# Fitting a nanobody to a YcgL domain

The surface this nanobody covers is a patchwork of helix, strand and loop, with leucines and tyrosines lying among small and polar residues. It belongs to the YcgL domain-containing protein DRR06_00730, from Gammaproteobacteria.

Target sequence: MKVLCNVYKSLTKRGYYLFVRHEDDLSRVPEALLSGFGQYELAMTMALTPDQRMAISSATEVLQALDENGYYLQLPPQKDVYMQNVRSKNEKL

Starting nanobody: QVKLEESGGGLVQAGRSLRLSCAASEHLDSFFVVGWFRQAPGKERESVAVIIIALDHASYADSVKGRFTISRDNAKKTLYLQMNSLKPEDTAVYYCAAGRGQLRGSYSWGQGTQVTVSS

Here is the predicted structure of the unmutated complex.
């Protein structure tokens, strides 16, 4: 129940993180997703358990995605993403 | 479950343009990914264009890059595929698809719309 993970931080999409299993790293990440994730760097390597407290995502959600897909994309808090989209579409005077 | 309904298909001459629409029963920005797929007779269904909503990023199959444009209107709950410079090889049934989570098995599909490109 413990999975060794690499956690990548996007340098292009601030606040976005990509979790992968250490053993297969980025090999199971779709090319379309890596392209959209942009430039990135390794933020940390960590052992993840179901009990791990996480600020944005749940550990069980991440572990399920890693098992099924080989990756998990963590978005920044919903409020920040929504406000960015509203601002770009709504040019108030 | 989300309902997806494609429209805009038909018979068109090579070199011409066609615009496909996909009406969804909910706002598209609630999904992780939305996209267009196609299946020609005797071939496997293939990805044409997708928007990864979470990244606001569009990705295209190599065979359609520069000719096709995917877009969406979240207020109208509609996904679009603008198809320019159509070729006979683009002849297929085109399907709209949407995935709510990152898990592969969660895609919903439309019924498809036929696009036929004649020389």
């Amino acid at each position: 129940m413990k999975v060794l993970c690499n956690v990548y931080k996007s340098l292009t999409k601030r606040g976005y993180y990509l979790f992968v299993r250490h053993e297969d790293d980025l090999s199971r990440v779709p090319e379309a997703l890596l392209s959209g994730f942009g430039q990135y760097e390794l933020a940390m390597t960590m052992a993840l358990t179901p009990d791990q407290r996480m600020a944005i995502s749940s550990a069980t959600e991440v572990l399920q995605a890693l098992d099924e897909n080989g990756y998990y994309l963590q978005l920044p808090p919903q409020k920040d993403v929504y406000m960015q989209n509203v601002r770009s579409k709504n040019e108030k005077l | 479950q989300v309902k997806l309904e494609e429209s805009g298909g038909g018979l068109v001459q090579a070199g011409r343009s066609l615009r496909l629409s996909c009406a969804a029963s909910e706002h598209l920005d609630s999904f992780f990914v939305v996209g267009w797929f196609r299946q020609a007779p005797g071939k496997e269904r293939e990805s044409v264009a997708v928007i990864i909503i979470a990244l606001d990023h569009a990705s295209y199959a190599d065979s359609v890059k520069g000719r096709f444009t995917i877009s969406r209107d979240n207020a109208k709950k509609t996904l679009y595929l603008q198809m320019n410079s159509l070729k006979p090889e683009d002849t297929a049934v085109y399907y709209c698809a949407a995935g709510r989570g990152q898990l592969r098995g969660s895609y919903s599909w439309g019924q498809g719309t036929q696009v036929t490109v004649s020389s």

All structures here are computed, and each substitution's effect is inferred from the predicted interface rather than measured. Numbering runs sequentially along each chain, without an antibody scheme.

The nanobody starts out using all three binding loops. In CDR1, Phe32 rests on target Leu73. In CDR2, Ile52, Ala54, Leu55, His57 and Ser59 cover an area that includes target Tyr16, Leu75 and the helix around Leu33. In CDR3, Gln102 lies along target Tyr72 and Leu73, while Leu103 meets target Glu68.

Substitutions always refer to the nanobody. Each variant is built from, and compared with, the best design so far, called the template.

## Target Leu73 and the patch around Glu68

Q: What does Phe32Tyr + Leu55Ile do to the starting design?

A: Predicted binding is weaker. Both original residues touch target Leu73, and Leu55 also meets target Tyr16, Leu33 and Gly36 while its backbone hydrogen-bonds to Lys13. The variant adds a hydroxyl and moves a side-chain branch. It cannot be placed reliably on the target, and the two effects cannot be separated here.

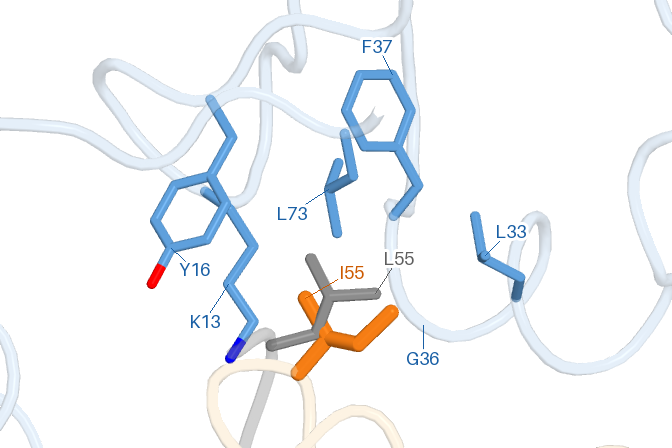
Leu55Ile near target Tyr16, Leu33 and Leu73, with the old side chain in gray, the new one in orange and target residues in blue. Dashes in these pictures mark polar contacts in a single prediction; some don't hold up in repeat predictions, and the text doesn't count them.

Q: How does Phe31Leu + Leu103Phe + Tyr107Phe fare?

A: It is expected to be a stronger binder and becomes the template. Where Leu103 touched only target Glu68, Phe103 also reaches Gln64 and Ala65. Binder positions 31 and 107 make no lasting contact before or after. The broader ring is the likeliest explanation, though it is not tested alone.

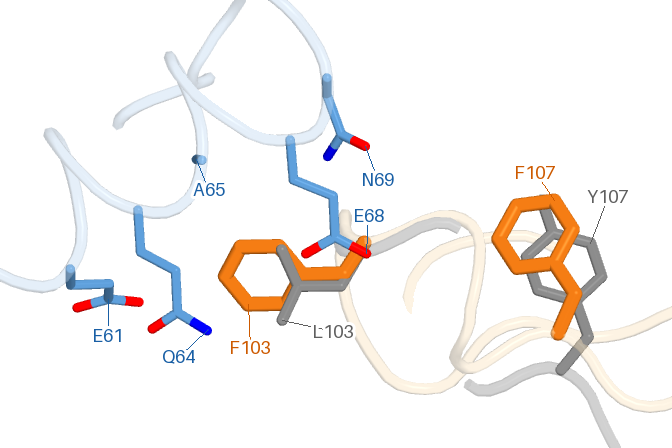
Leu103Phe + Tyr107Phe, with target Gln64, Ala65 and Glu68.

Q: What about Phe32Tyr by itself?

A: This is expected to reduce affinity. Phe32 leans on target Leu73, whereas the tyrosine version has no dependable placement. The hydroxyl may be awkward to accommodate beside a hydrocarbon side chain that offers it no hydrogen bond.

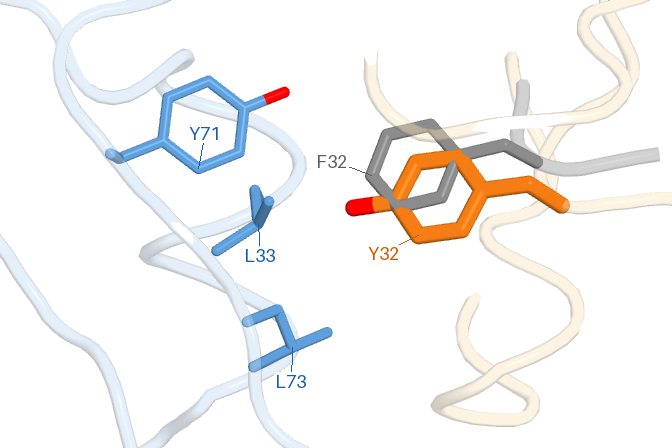
Phe32Tyr beside target Leu33, Tyr71 and Leu73.

## CDR2 between target Ala32 and Tyr16

Q: What happens with Val50Trp + Ser59Met?

A: Predicted binding is much weaker. Val50 only grazes target Ala32, and Ser59 sits against it. Both replacements are larger, so crowding at this helix is plausible, but the modelled complex is too uncertain to show it.

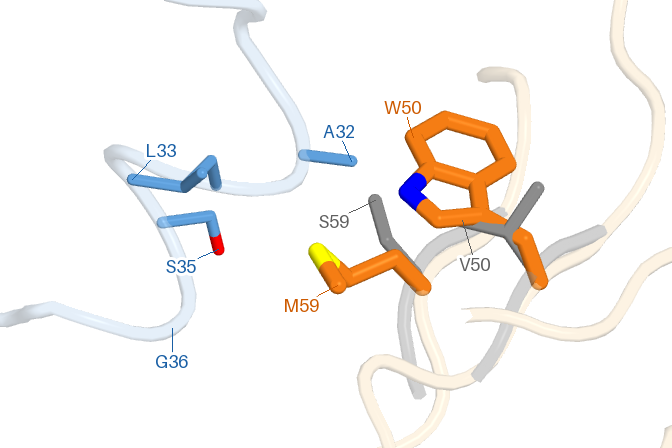
Val50Trp + Ser59Met laid onto the template's pose, near target Ala32, Leu33 and Ser35.

Q: Where does Leu55Phe + Ser59Ile + Phe103Val lead?

A: The variant is expected to be a weaker binder. In the template, Leu55 nestles among target Tyr16, Leu33, Gly36, Phe37 and Leu73. A ring may fit poorly there, isoleucine adds bulk by target Ala32, and valine probably covers less than Phe103. With no clear new arrangement, these remain guesses.

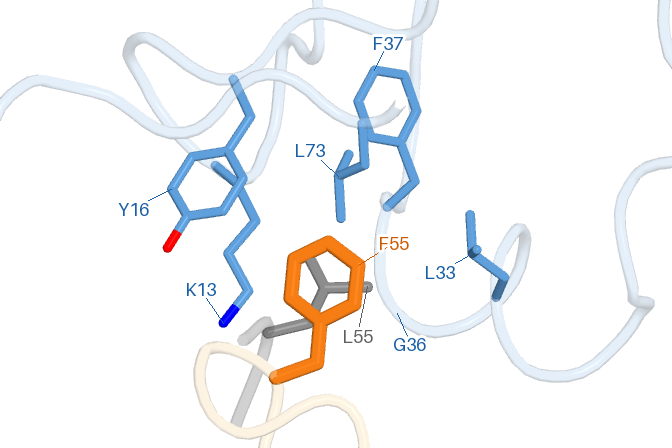
Leu55Phe among target Tyr16, Leu33, Phe37 and Leu73.

Q: What is the effect of Phe32His + Ile52Leu + Arg104Gly?

A: Together they are expected to reduce affinity sharply. The original residues respectively touch target Leu73, brush Ala32 and make a backbone hydrogen bond to Asn69. The new contacts are uncertain, but histidine is more polar than phenylalanine, and glycine could loosen CDR3.

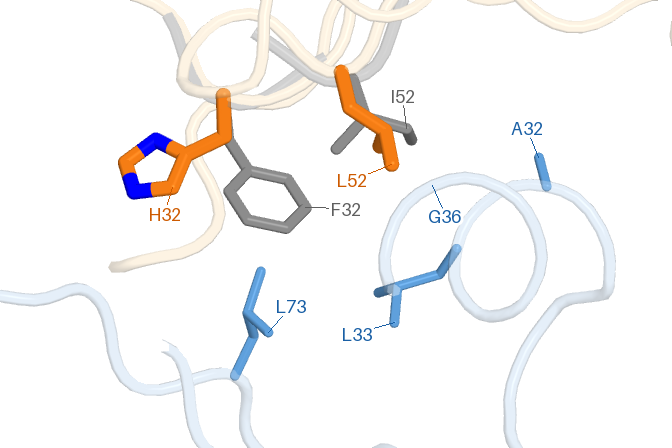
Phe32His + Ile52Leu overlaid on the template's pose, with target Ala32, Leu33 and Leu73.

Q: How does Ala54Ile compare with the template?

A: Its predicted binding is far weaker. Ala54 touches target Leu75 and hydrogen-bonds through its backbone to target Tyr16, while the variant finds no convincing fit. A backbone held so close may leave little room for a bulky side chain, even a hydrophobic one.

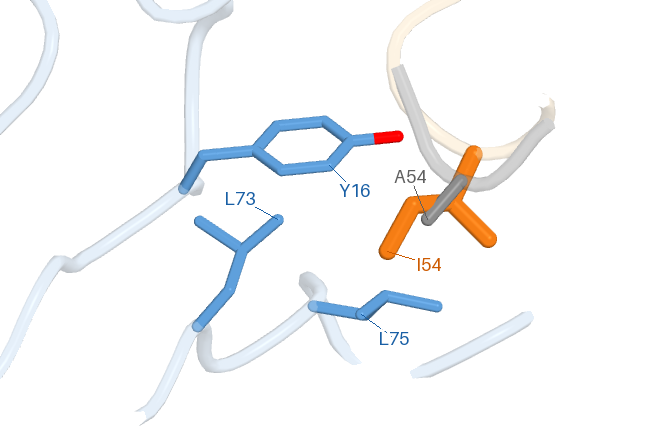
Ala54Ile next to target Tyr16, Leu73 and Leu75.

## CDR3 and the loops around target Leu73

Q: What comes of Gln102His + Gly105His?

A: A much weaker binder is expected. Gln102 lies against target Tyr72 and Leu73, hydrogen-bonds to the Leu73 backbone and uses its own backbone to bond to target Asn69. Gly105 has no regular partner. Histidine may fail to reproduce glutamine's reach, or losing glycine may alter the loop. The prediction is too uncertain to say which.

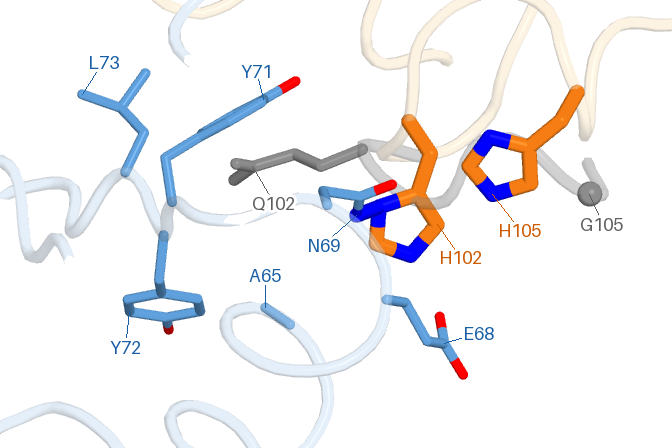
Gln102His + Gly105His, with target Asn69, Tyr72 and Leu73.

Q: What does Phe32Tyr + Leu55Glu + Phe103Arg bring?

A: Predicted binding falls steeply, and no reliable complex emerges. Glutamate would put a charge into Leu55's largely nonpolar surroundings, which is probably costly. Arginine could in principle pair with target Glu68, but nothing shows that it does, and Phe32Tyr is already unfavorable alone.

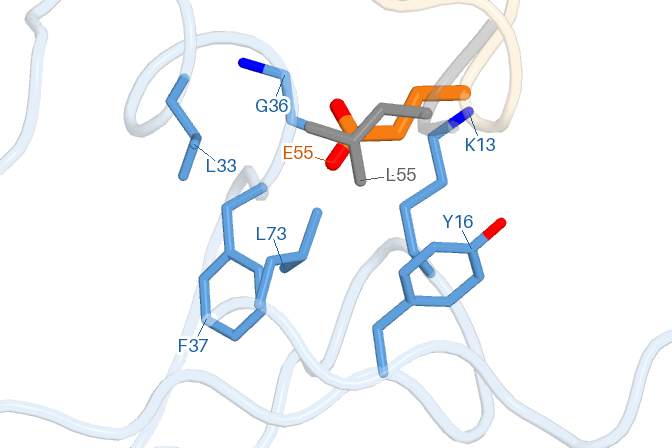
Leu55Glu superimposed on the template's pose, among target Lys13, Tyr16, Leu33 and Leu73.

Q: And the aromatic pair Phe32Tyr + Leu55Phe?

A: This is expected to be a far weaker binder. Both substitutions enlarge residues that meet target Leu73, and their new contacts cannot be assigned. The drop is larger than for Phe32Tyr alone, suggesting that a ring at binder position 55 carries its own cost.

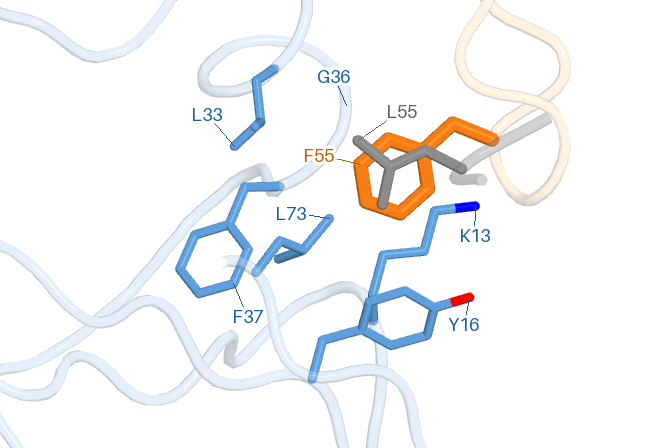
Leu55Phe with target Tyr16, Gly36, Phe37 and Leu73.

Q: How does Ala54Phe + Phe103Thr + Arg104Leu turn out?

A: It is expected to reduce affinity greatly. The variant puts a large ring where alanine met target Leu75, removes the ring covering target Ala65 and changes the residue whose backbone bonds to target Asn69. Its placement is unresolved, though crowding at position 54 would agree with Ala54Ile.

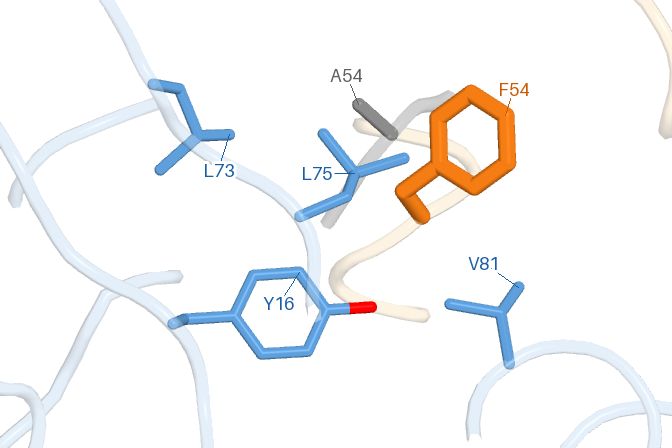
Ala54Phe near target Tyr16, Leu75 and Val81.

## The target helix around Leu33

Q: What follows from Val50Trp + Arg104Thr?

A: Predicted binding is much weaker. Neither Val50's light touch on target Ala32 nor Arg104's backbone bond to target Asn69 can be traced in the uncertain new model. Both variants containing Trp50 fare badly, which casts suspicion on its bulk without isolating it.

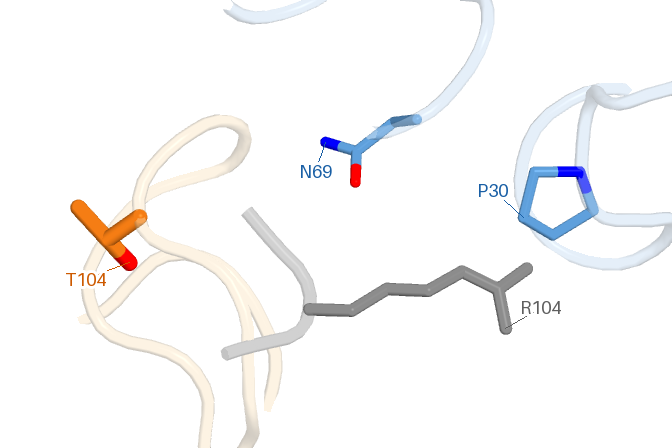
Arg104Thr laid onto the template's pose, with target Pro30 and Asn69.

Q: What does Ile52Trp do alone?

A: A large loss of affinity is expected. Ile52 only skims target Ala32 in this template, and with tryptophan the nanobody has no well-defined position. A light contact need not mean there is space for a double ring.

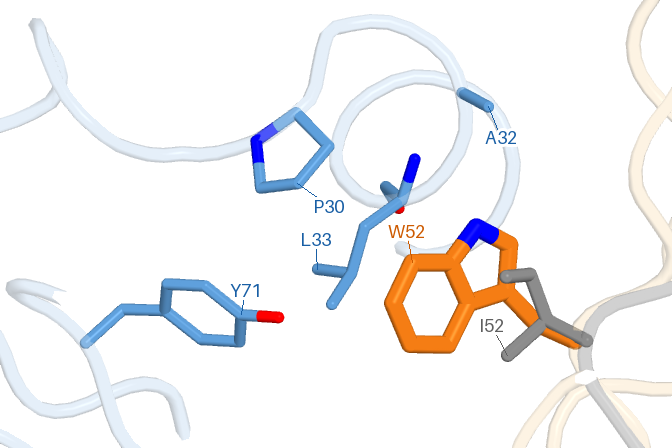
Ile52Trp beside target Ala32, Leu33 and Tyr71.

Q: How about the isomer swap Leu55Ile?

A: The variant is expected to be a far weaker binder. Leucine's contacts with target Tyr16, Leu33, Gly36, Phe37 and Leu73 give way to an uncertain complex. Isoleucine is the same size but branches nearer the backbone, so this site appears to select for shape as well as greasiness.

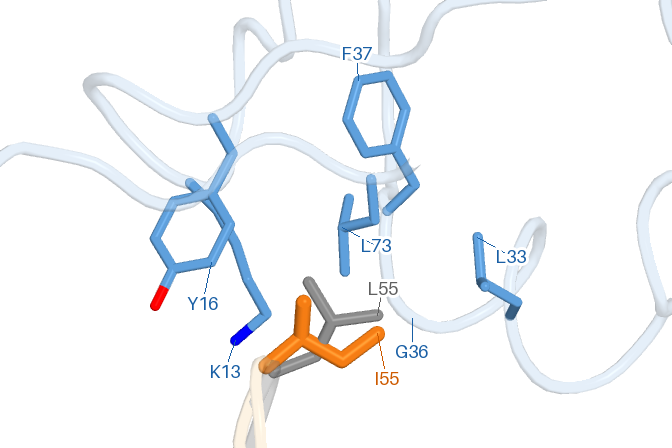
Leu55Ile among target Tyr16, Leu33, Gly36 and Leu73.

Q: What is the result of Ile52Leu + Leu55Gln + Arg104Thr?

A: Predicted binding is again much weaker, with no trustworthy new contacts. A polar amide replacing Leu55 between target Leu33 and Leu73 is a reasonable suspect. The changes beside target Ala32 and Asn69 could also contribute.

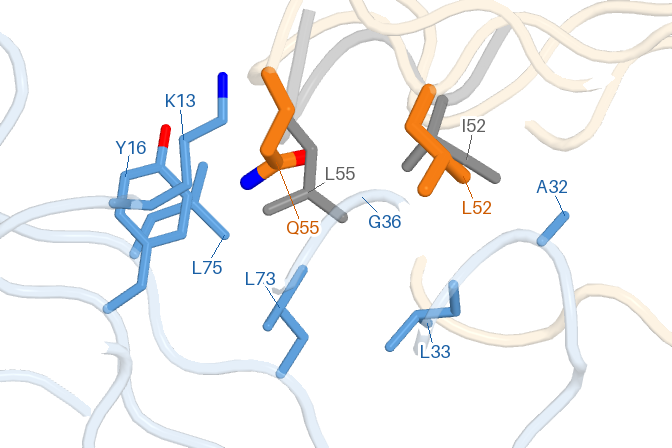
Ile52Leu + Leu55Gln overlaid on the template's pose, near target Tyr16, Ala32, Leu33 and Leu73.

Q: What happens with Ala58Thr?

A: It is expected to enhance affinity and joins the template. Neither residue at this CDR2 position holds a contact with the target. Elsewhere, binder His27 now touches target Val86 and Asn90 and makes a backbone hydrogen bond to Asn90. The effect may be indirect, as local contacts do not explain it.

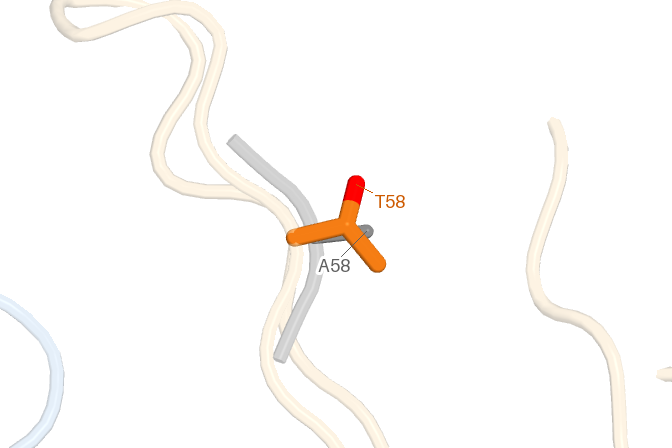
Ala58Thr, with the old binder laid onto the new pose and no target residue close enough to draw.

Q: Where does Ser59Trp + Arg104Ser take the design?

A: Predicted binding is much stronger, and both substitutions are kept. Ser59 had only grazed target Ala32 in this template, while Trp59 lies against Glu31 and Ala32. Binder position 104 has no persistent contact just before or after the change.

The nanobody also shifts. His57 gains a hydrogen bond to the backbone of target Gly36, Gln102 meets target Tyr71, Phe103 meets target Asn69, and the recent His27 contacts disappear. Tryptophan's broad face covering the helix plausibly drives the gain, but Ser104 may share the credit.

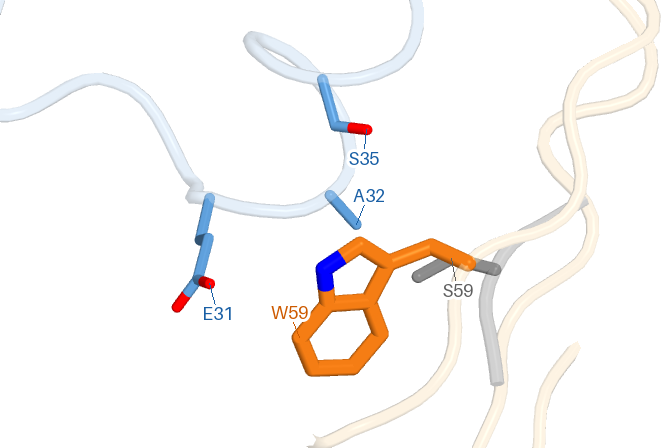
Ser59Trp beside target Glu31, Ala32 and Ser35.

## CDR1 and CDR2 beside target Leu73 and Leu75

Q: How does Asp29Asn + Phe32Thr fare?

A: The pair is expected to reduce affinity substantially. Asp29 brushed target Met83 and Phe32 rested on target Leu73, but neither replacement keeps a contact. The nanobody moves, separating Gln102 from target Tyr71 and Phe103 from target Ala65. Threonine may be too short to stand in for the ring.

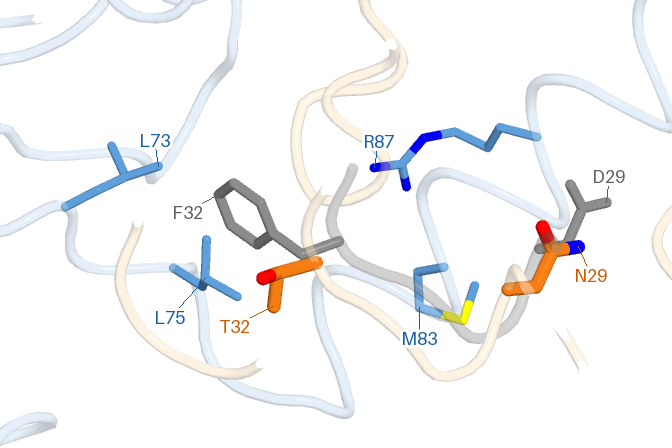
Asp29Asn + Phe32Thr, with target Leu73, Leu75 and Met83.

Q: What does Leu31Phe + Ile52Pro + Ala54Leu do?

A: It is expected to be a much weaker binder. Position 31 still makes no stable contact. As the nanobody shifts, Pro52 keeps target Ala32 but loses Leu33, and Leu54 keeps the backbone bond to target Tyr16 but loses Leu75. Proline's rigidity and leucine's extra bulk may both disturb how CDR2 sits.

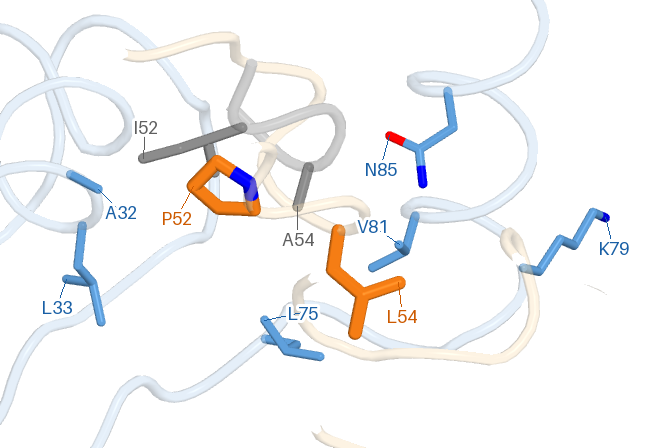
Ile52Pro + Ala54Leu near target Ala32, Leu33 and Leu75.

## The interface as a whole

The best design is the Ser59Trp + Arg104Ser variant, which in full carries Phe31Leu + Ala58Thr + Ser59Trp + Leu103Phe + Arg104Ser + Tyr107Phe. Its interface is modelled with confidence, and its predicted binding is far stronger than the starting nanobody's.

Final sequence: QVKLEESGGGLVQAGRSLRLSCAASEHLDSLFVVGWFRQAPGKERESVAVIIIALDHTWYADSVKGRFTISRDNAKKTLYLQMNSLKPEDTAVYYCAAGRGQFSGSFSWGQGTQVTVSS

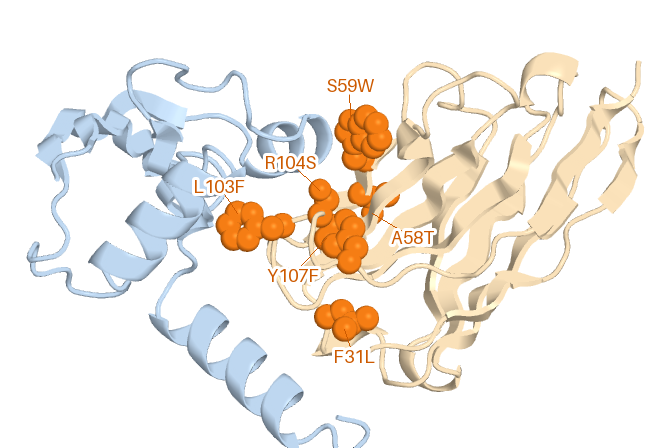
The whole final complex, with the target in pale blue, the binder in pale orange and side chains that differ from the start as orange spheres.

The predictions favor keeping a closely fitted center. On the binder, that means Phe32 against target Leu73, Ile52 against target Ala32 and Leu33, a small Ala54 beside target Leu75, and leucine specifically at position 55, among target Tyr16, Gly36 and Leu73. Polar binder residues supply hydrogen bonds, His57 to target Ser35 and Gly36, and Gln102 to target Tyr71 and Leu73.

Around that center, they favor designs with aromatic faces on the target's helices: binder Trp59 over Glu31 and Ala32, and binder Phe103 over Ala65 and Asn69, although each arrived with other substitutions. Thr58 is favored without a direct contact. The predictions disfavor extra bulk at binder positions 52 and 54, and possibly 50, as well as more polar residues at 32 and changes of shape or polarity at 55.